Substitutions in an antibody Fv designed against janus-B

The target was sex-regulated protein janus-B (janB) from Drosophila pseudoobscura pseudoobscura.

Target sequence: MKILNCFSLIGQCAKPILRTYTSPAADLLKLPRVDIKEGKLRYLLLSVYIHGETKHARTVVRGWNTDSHDDIYYKNVRAMEKLGLCTKCLGGGKMDNDESARKIKIHGSCKTFGAANHHKTKEILLSSSKYKNFNITVKK

Starting Fv, numbered sequentially along each of VH and VL: VH: EVQLVESGGGLVKPGGSLRLSCAASGFTFSDYSMSWVRQTPEKRLEWVAYISYGGSYTYFPDSVQGRFTISRDNAKNSLYLQMNSLRAEDTAVYYCARYEWGQLEAFDYWGQGTTVTVSS VL: DIVMTQTPLSLSVTPGQPASISCKSSQSLLESDSRTYLNWYLQKPGQSPQLLIYEVSNRFSGVPDRFSGSGSGTDFTLKISRVEAEDVGVYYCMQSEHYPWTFGGGTKVEIK

Every structure and binding outcome described here came from prediction, not measurement.

The first trial made VL S34N in CDR-L1 of the starting design, which served as the first template. That design had no reliable pose on janB, so the serine's contacts were unknown. The substitution was predicted to be harmful and was dropped. The variant also lacked a reliable pose, leaving no contacts to explain the result.

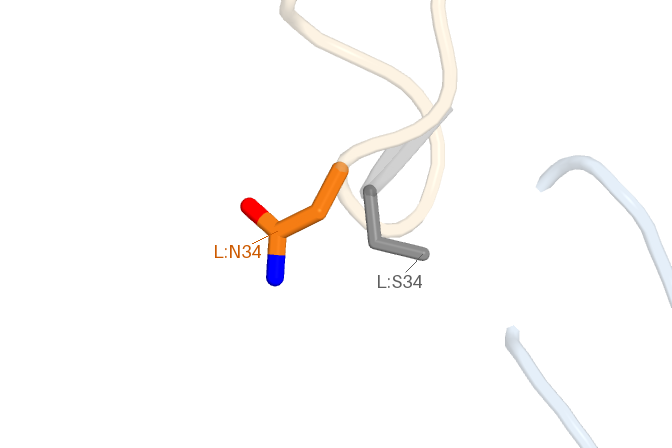
VL S34N, with the old binder laid onto the new pose, the old side chain gray and the new one orange, and no target residue (blue in close-ups) near enough to draw. These views use one predicted model apiece and draw its polar contacts as dashes; some don't hold up in repeat predictions, and the text doesn't count them.

The second trial, VH G54H, put an imidazole ring on a CDR-H2 glycine whose contacts were likewise unknown. The variant underperformed in silico, and the template was unchanged. Its placement on janB remained uncertain, so no interface cause could be assigned.

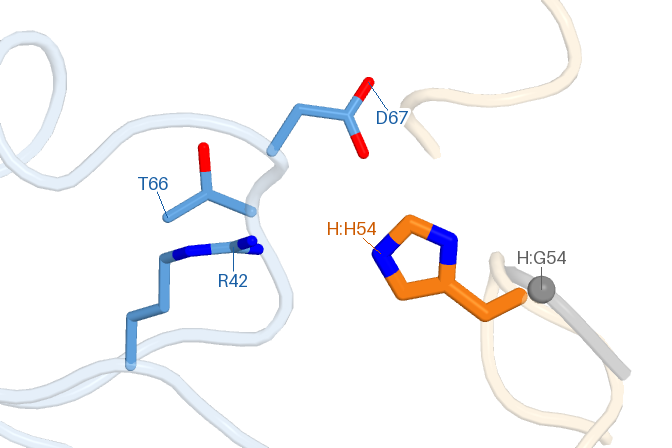
VH G54H, with the old binder laid onto the new pose, beside target R42, T66 and D67.

The third trial, VL S34G, removed the side chain of the CDR-L1 serine, which still had no assignable partner. The variant outperformed the start in silico and became the template. The Fv now adopted a well-defined pose, in which VL G34 only grazed target K111. Because glycine fared better than serine and asparagine worse, the loop probably benefited from less bulk or more backbone freedom here.

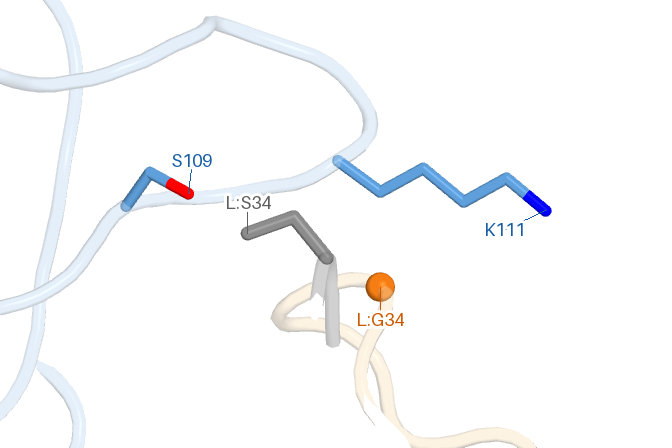
VL S34G beside target S109 and K111.

In the fourth trial, VH G54E replaced the CDR-H2 glycine, whose backbone formed a hydrogen bond to target D98 in the new template. The substitution was predicted to be strongly deleterious and was discarded. The defined pose was lost. Together with the histidine result, this suggested that the loop had little room for a side chain or needed a backbone shape that glycine adopts most easily.

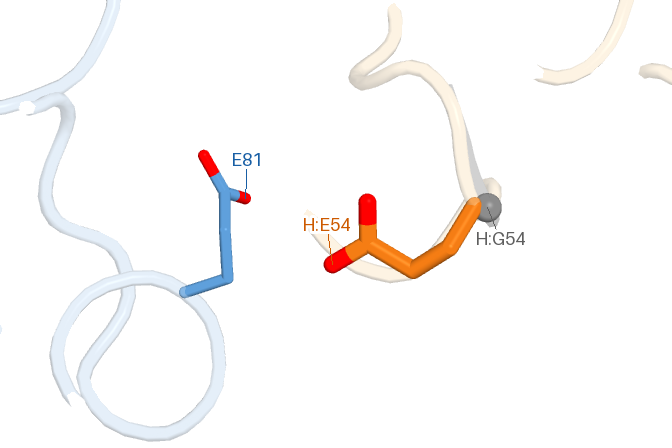
VH G54E, with the old binder laid onto the new pose, beside target E81.

The fifth trial, VH E105K, reversed the charge of a CDR-H3 residue that formed a salt bridge with target K40. The variant underperformed badly in silico, and the glutamate was kept. No dependable pose remained. Lysine would both remove the ion pair and set a positive charge against target K40, which probably accounted for the loss.

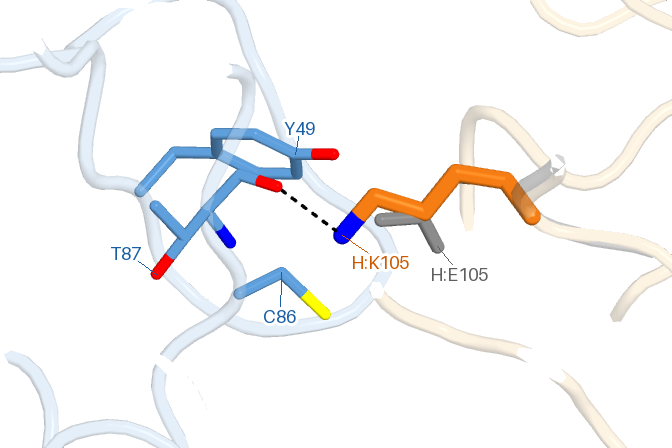
VH E105K, with the old binder laid onto the new pose, beside target Y49, C86 and T87.

The sixth trial made VH S52Y at a CDR-H2 serine that hydrogen-bonded to target D98. This was predicted to be very harmful and was not retained. The Fv could no longer be placed with confidence. Tyrosine also carries a hydroxyl, but its ring probably held that group too far out and crowded the loop against the target strand.

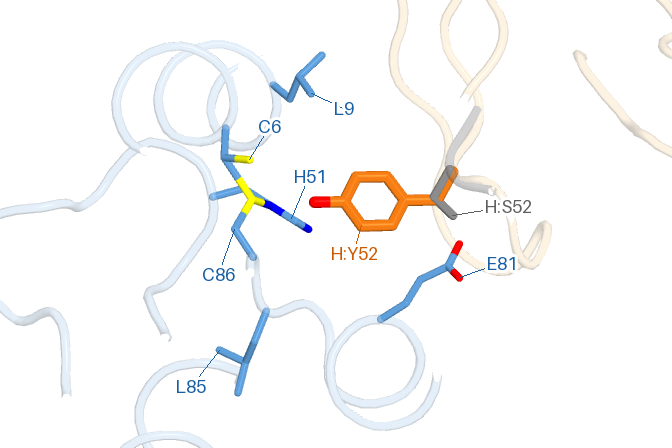
VH S52Y, with the old binder laid onto the new pose, among target C6, L9, H51, E81, L85 and C86.

The seventh trial, VL H98D, changed a CDR-L3 histidine that rested against target D67. The substitution was predicted to be beneficial and joined VL S34G in the template. The aspartate had no consistent partner on janB. Elsewhere, VH S56 gained a hydrogen bond to the backbone of target S100, and VL S32 came to lie against target H69. Releasing the histidine contact may have let the Fv settle differently, although the local contacts did not explain the gain.

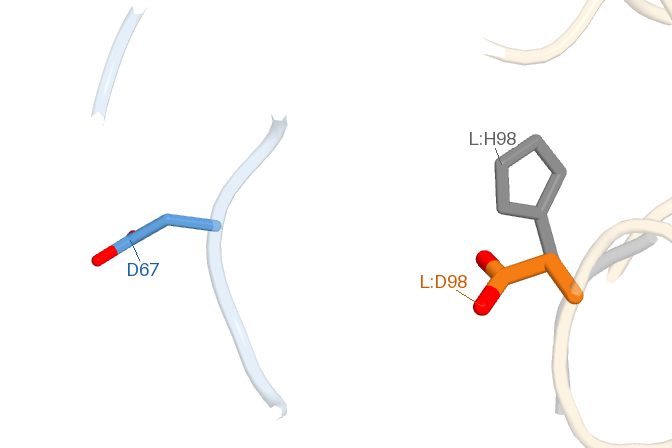
VL H98D beside target D67.

In the eighth trial, VL E31S replaced a CDR-L1 glutamate that lay against target R42 and formed salt bridges with both R42 and K94. The change was predicted to be neutral, and the template stayed as it was. The serine hydrogen-bonded to target R42, VH E105 gained a salt bridge with target K94, and the backbone of VL S32 bonded to target H69. These contacts may have offset both the lost ion pairs and a new like-charge approach between VL R35 and target K94.

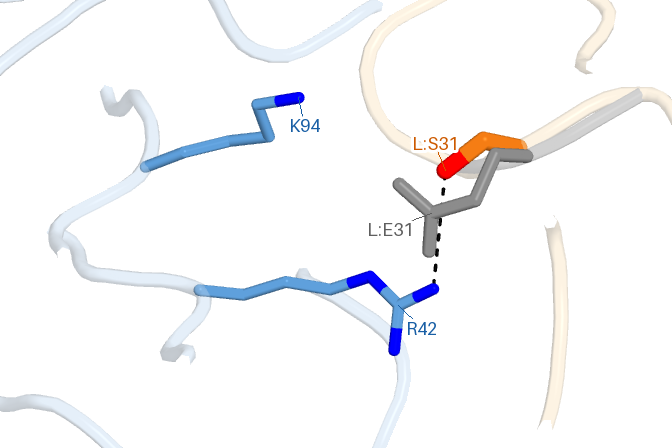
VL E31S beside target R42 and K94.

The ninth trial made VH Y53M in CDR-H2. The tyrosine had hydrogen-bonded to the backbones of target D96 and K103 and packed against D96, D98, A101, K103 and K105. The variant underperformed in silico and was set aside. Methionine still touched target D98, K103 and K105 and bonded to D98 through its backbone, but the tyrosine's hydrogen bonds were gone. Nearby, VH G55 lost its bond to target D98, and VH S56 traded its bond to the target S100 backbone for one to D98. New bonds from VH G102 and VL R35 to target H107 apparently did not make up for the missing ring and hydroxyl.

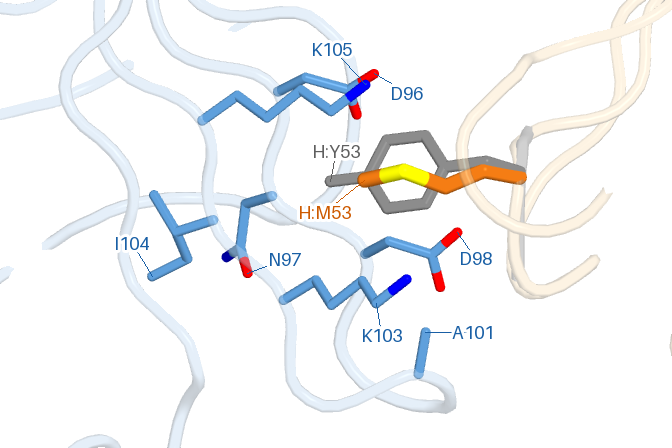
VH Y53M among target D96, D98, A101, K103 and K105.

The tenth trial, VH Y57K, replaced a CDR-H2 tyrosine that lay across target E38, G39 and K40 and hydrogen-bonded to target D96. It was predicted to be highly deleterious, so the tyrosine stayed. The variant had no trustworthy pose. Despite the acidic residues nearby, lysine probably could not stand in for the flat ring and may have been repelled by target K40.

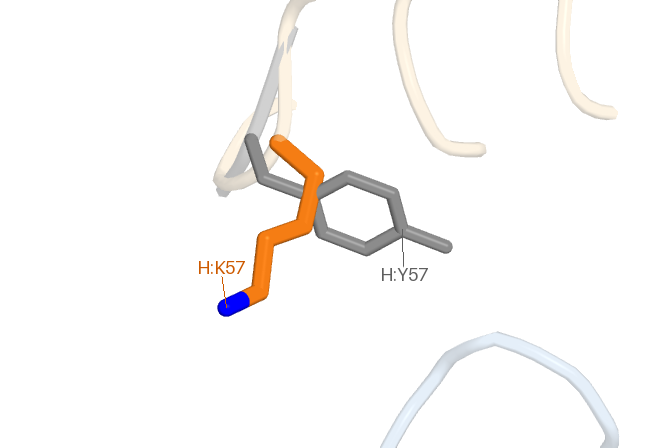
VH Y57K, with the old binder laid onto the new pose and no target residue near enough to draw.

The eleventh trial, VL E31D, shortened the CDR-L1 glutamate that packed against target R42 and paired with R42 and K94. The substitution was predicted to be helpful and was carried forward with VL S34G+H98D. Aspartate gave up the packing but kept both salt bridges, and VL E97 in CDR-L3 gained its own with target R42. Since serine had been neutral here, the benefit probably came from combining a shorter side chain with a negative charge, which may have given the second acid access to the arginine.

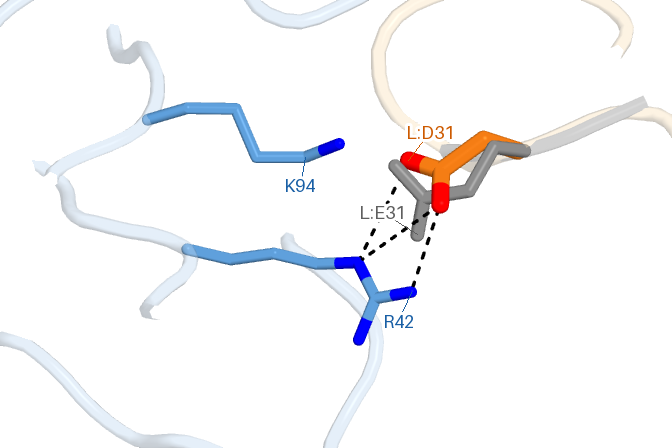
VL E31D beside target R42 and K94.

In the twelfth trial, VH Y99Q replaced a CDR-H3 tyrosine that hydrogen-bonded to target K40. The variant underperformed by a wide margin in silico and was rejected. Glutamine made only marginal contact with that lysine. The CDR-H2 contacts also shifted: VH Y53 lost its hold on target D96, VH Y57 met target D98, and backbone bonds from VH G54 and S56 to target S100 replaced a side-chain bond from VH S56. Glutamine was probably too short to engage target K40, and losing the ring may have unsettled the neighboring loop.

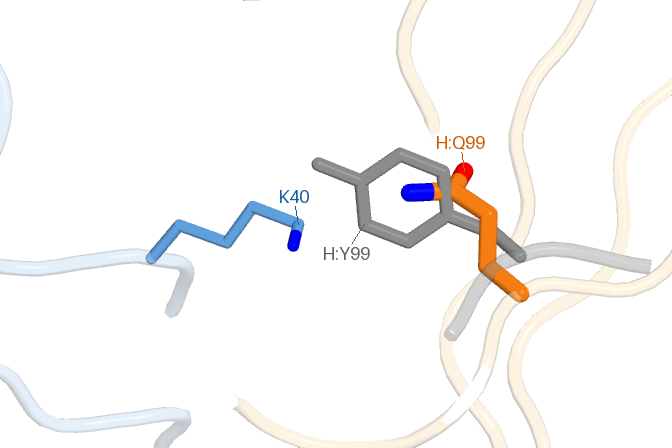
VH Y99Q beside target K40.

The thirteenth trial, VH G54R, placed a long basic side chain on the CDR-H2 glycine whose backbone bonded to target D98. This was predicted to be severely harmful, and the template was retained. No well-defined pose survived. Histidine, glutamate and arginine had all fared worse than glycine, which pointed to size or backbone geometry more than to charge.

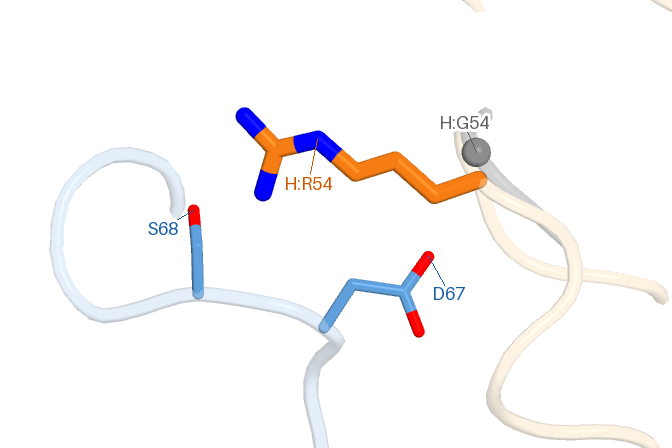
VH G54R, with the old binder laid onto the new pose, beside target D67 and S68.

The fourteenth trial made VH W101M in CDR-H3. The tryptophan had packed against target K40, K94, M95, D96, K105, I106, H107 and K139, and its backbone had hydrogen-bonded to K139. The variant greatly underperformed in silico and was not kept. Its position on janB became uncertain. A thin, flexible methionine probably could not cover the strand surface and lysine side chains that the broad indole ring had spanned.

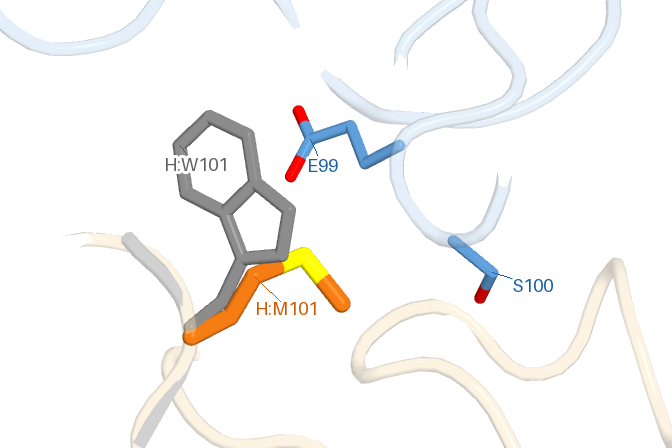
VH W101M, with the old binder laid onto the new pose, beside target E99 and S100.

The best design overall carried VL E31D+S34G+H98D with VH unchanged. It far outperformed the start in silico and had a confidently predicted interface.

Final Fv: VH: EVQLVESGGGLVKPGGSLRLSCAASGFTFSDYSMSWVRQTPEKRLEWVAYISYGGSYTYFPDSVQGRFTISRDNAKNSLYLQMNSLRAEDTAVYYCARYEWGQLEAFDYWGQGTTVTVSS VL: DIVMTQTPLSLSVTPGQPASISCKSSQSLLDSDGRTYLNWYLQKPGQSPQLLIYEVSNRFSGVPDRFSGSGSGTDFTLKISRVEAEDVGVYYCMQSEDYPWTFGGGTKVEIK

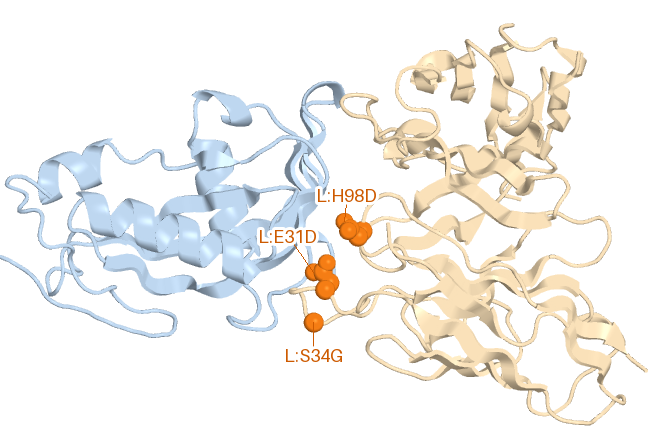
The whole final complex, with janB pale blue, the Fv pale orange and the substitutions VL E31D+S34G+H98D as orange spheres.

Overall, the predictions favored a binder that met the lysine-rich strands of janB with aromatic rings and acidic side chains. VH W101 supplied broad packing, VH Y53 and Y57 combined packing with hydrogen bonds around target D96, and VH Y99 bonded to target K40. Among the acids, VH E105 paired with target K40, and VL D31, better than glutamate or serine, paired with target R42 and K94. Further modelled salt bridges, not tested by substitution, linked VH D31 to target K103, VH E100 to target K139, VL D33 to target K94 and VL E97 to target R42.

Around target D98, the predictions favored small residues, serine at VH 52 and glycine at VH 54, in a loop that bonded largely through its backbone. They also favored glycine at VL 34 and aspartate at VL 98, although neither made much direct contact. They argued against adding bulk at VH 52, VH 54 or VL 34, exchanging the interface aromatics for flexible side chains, and placing lysine near target K40.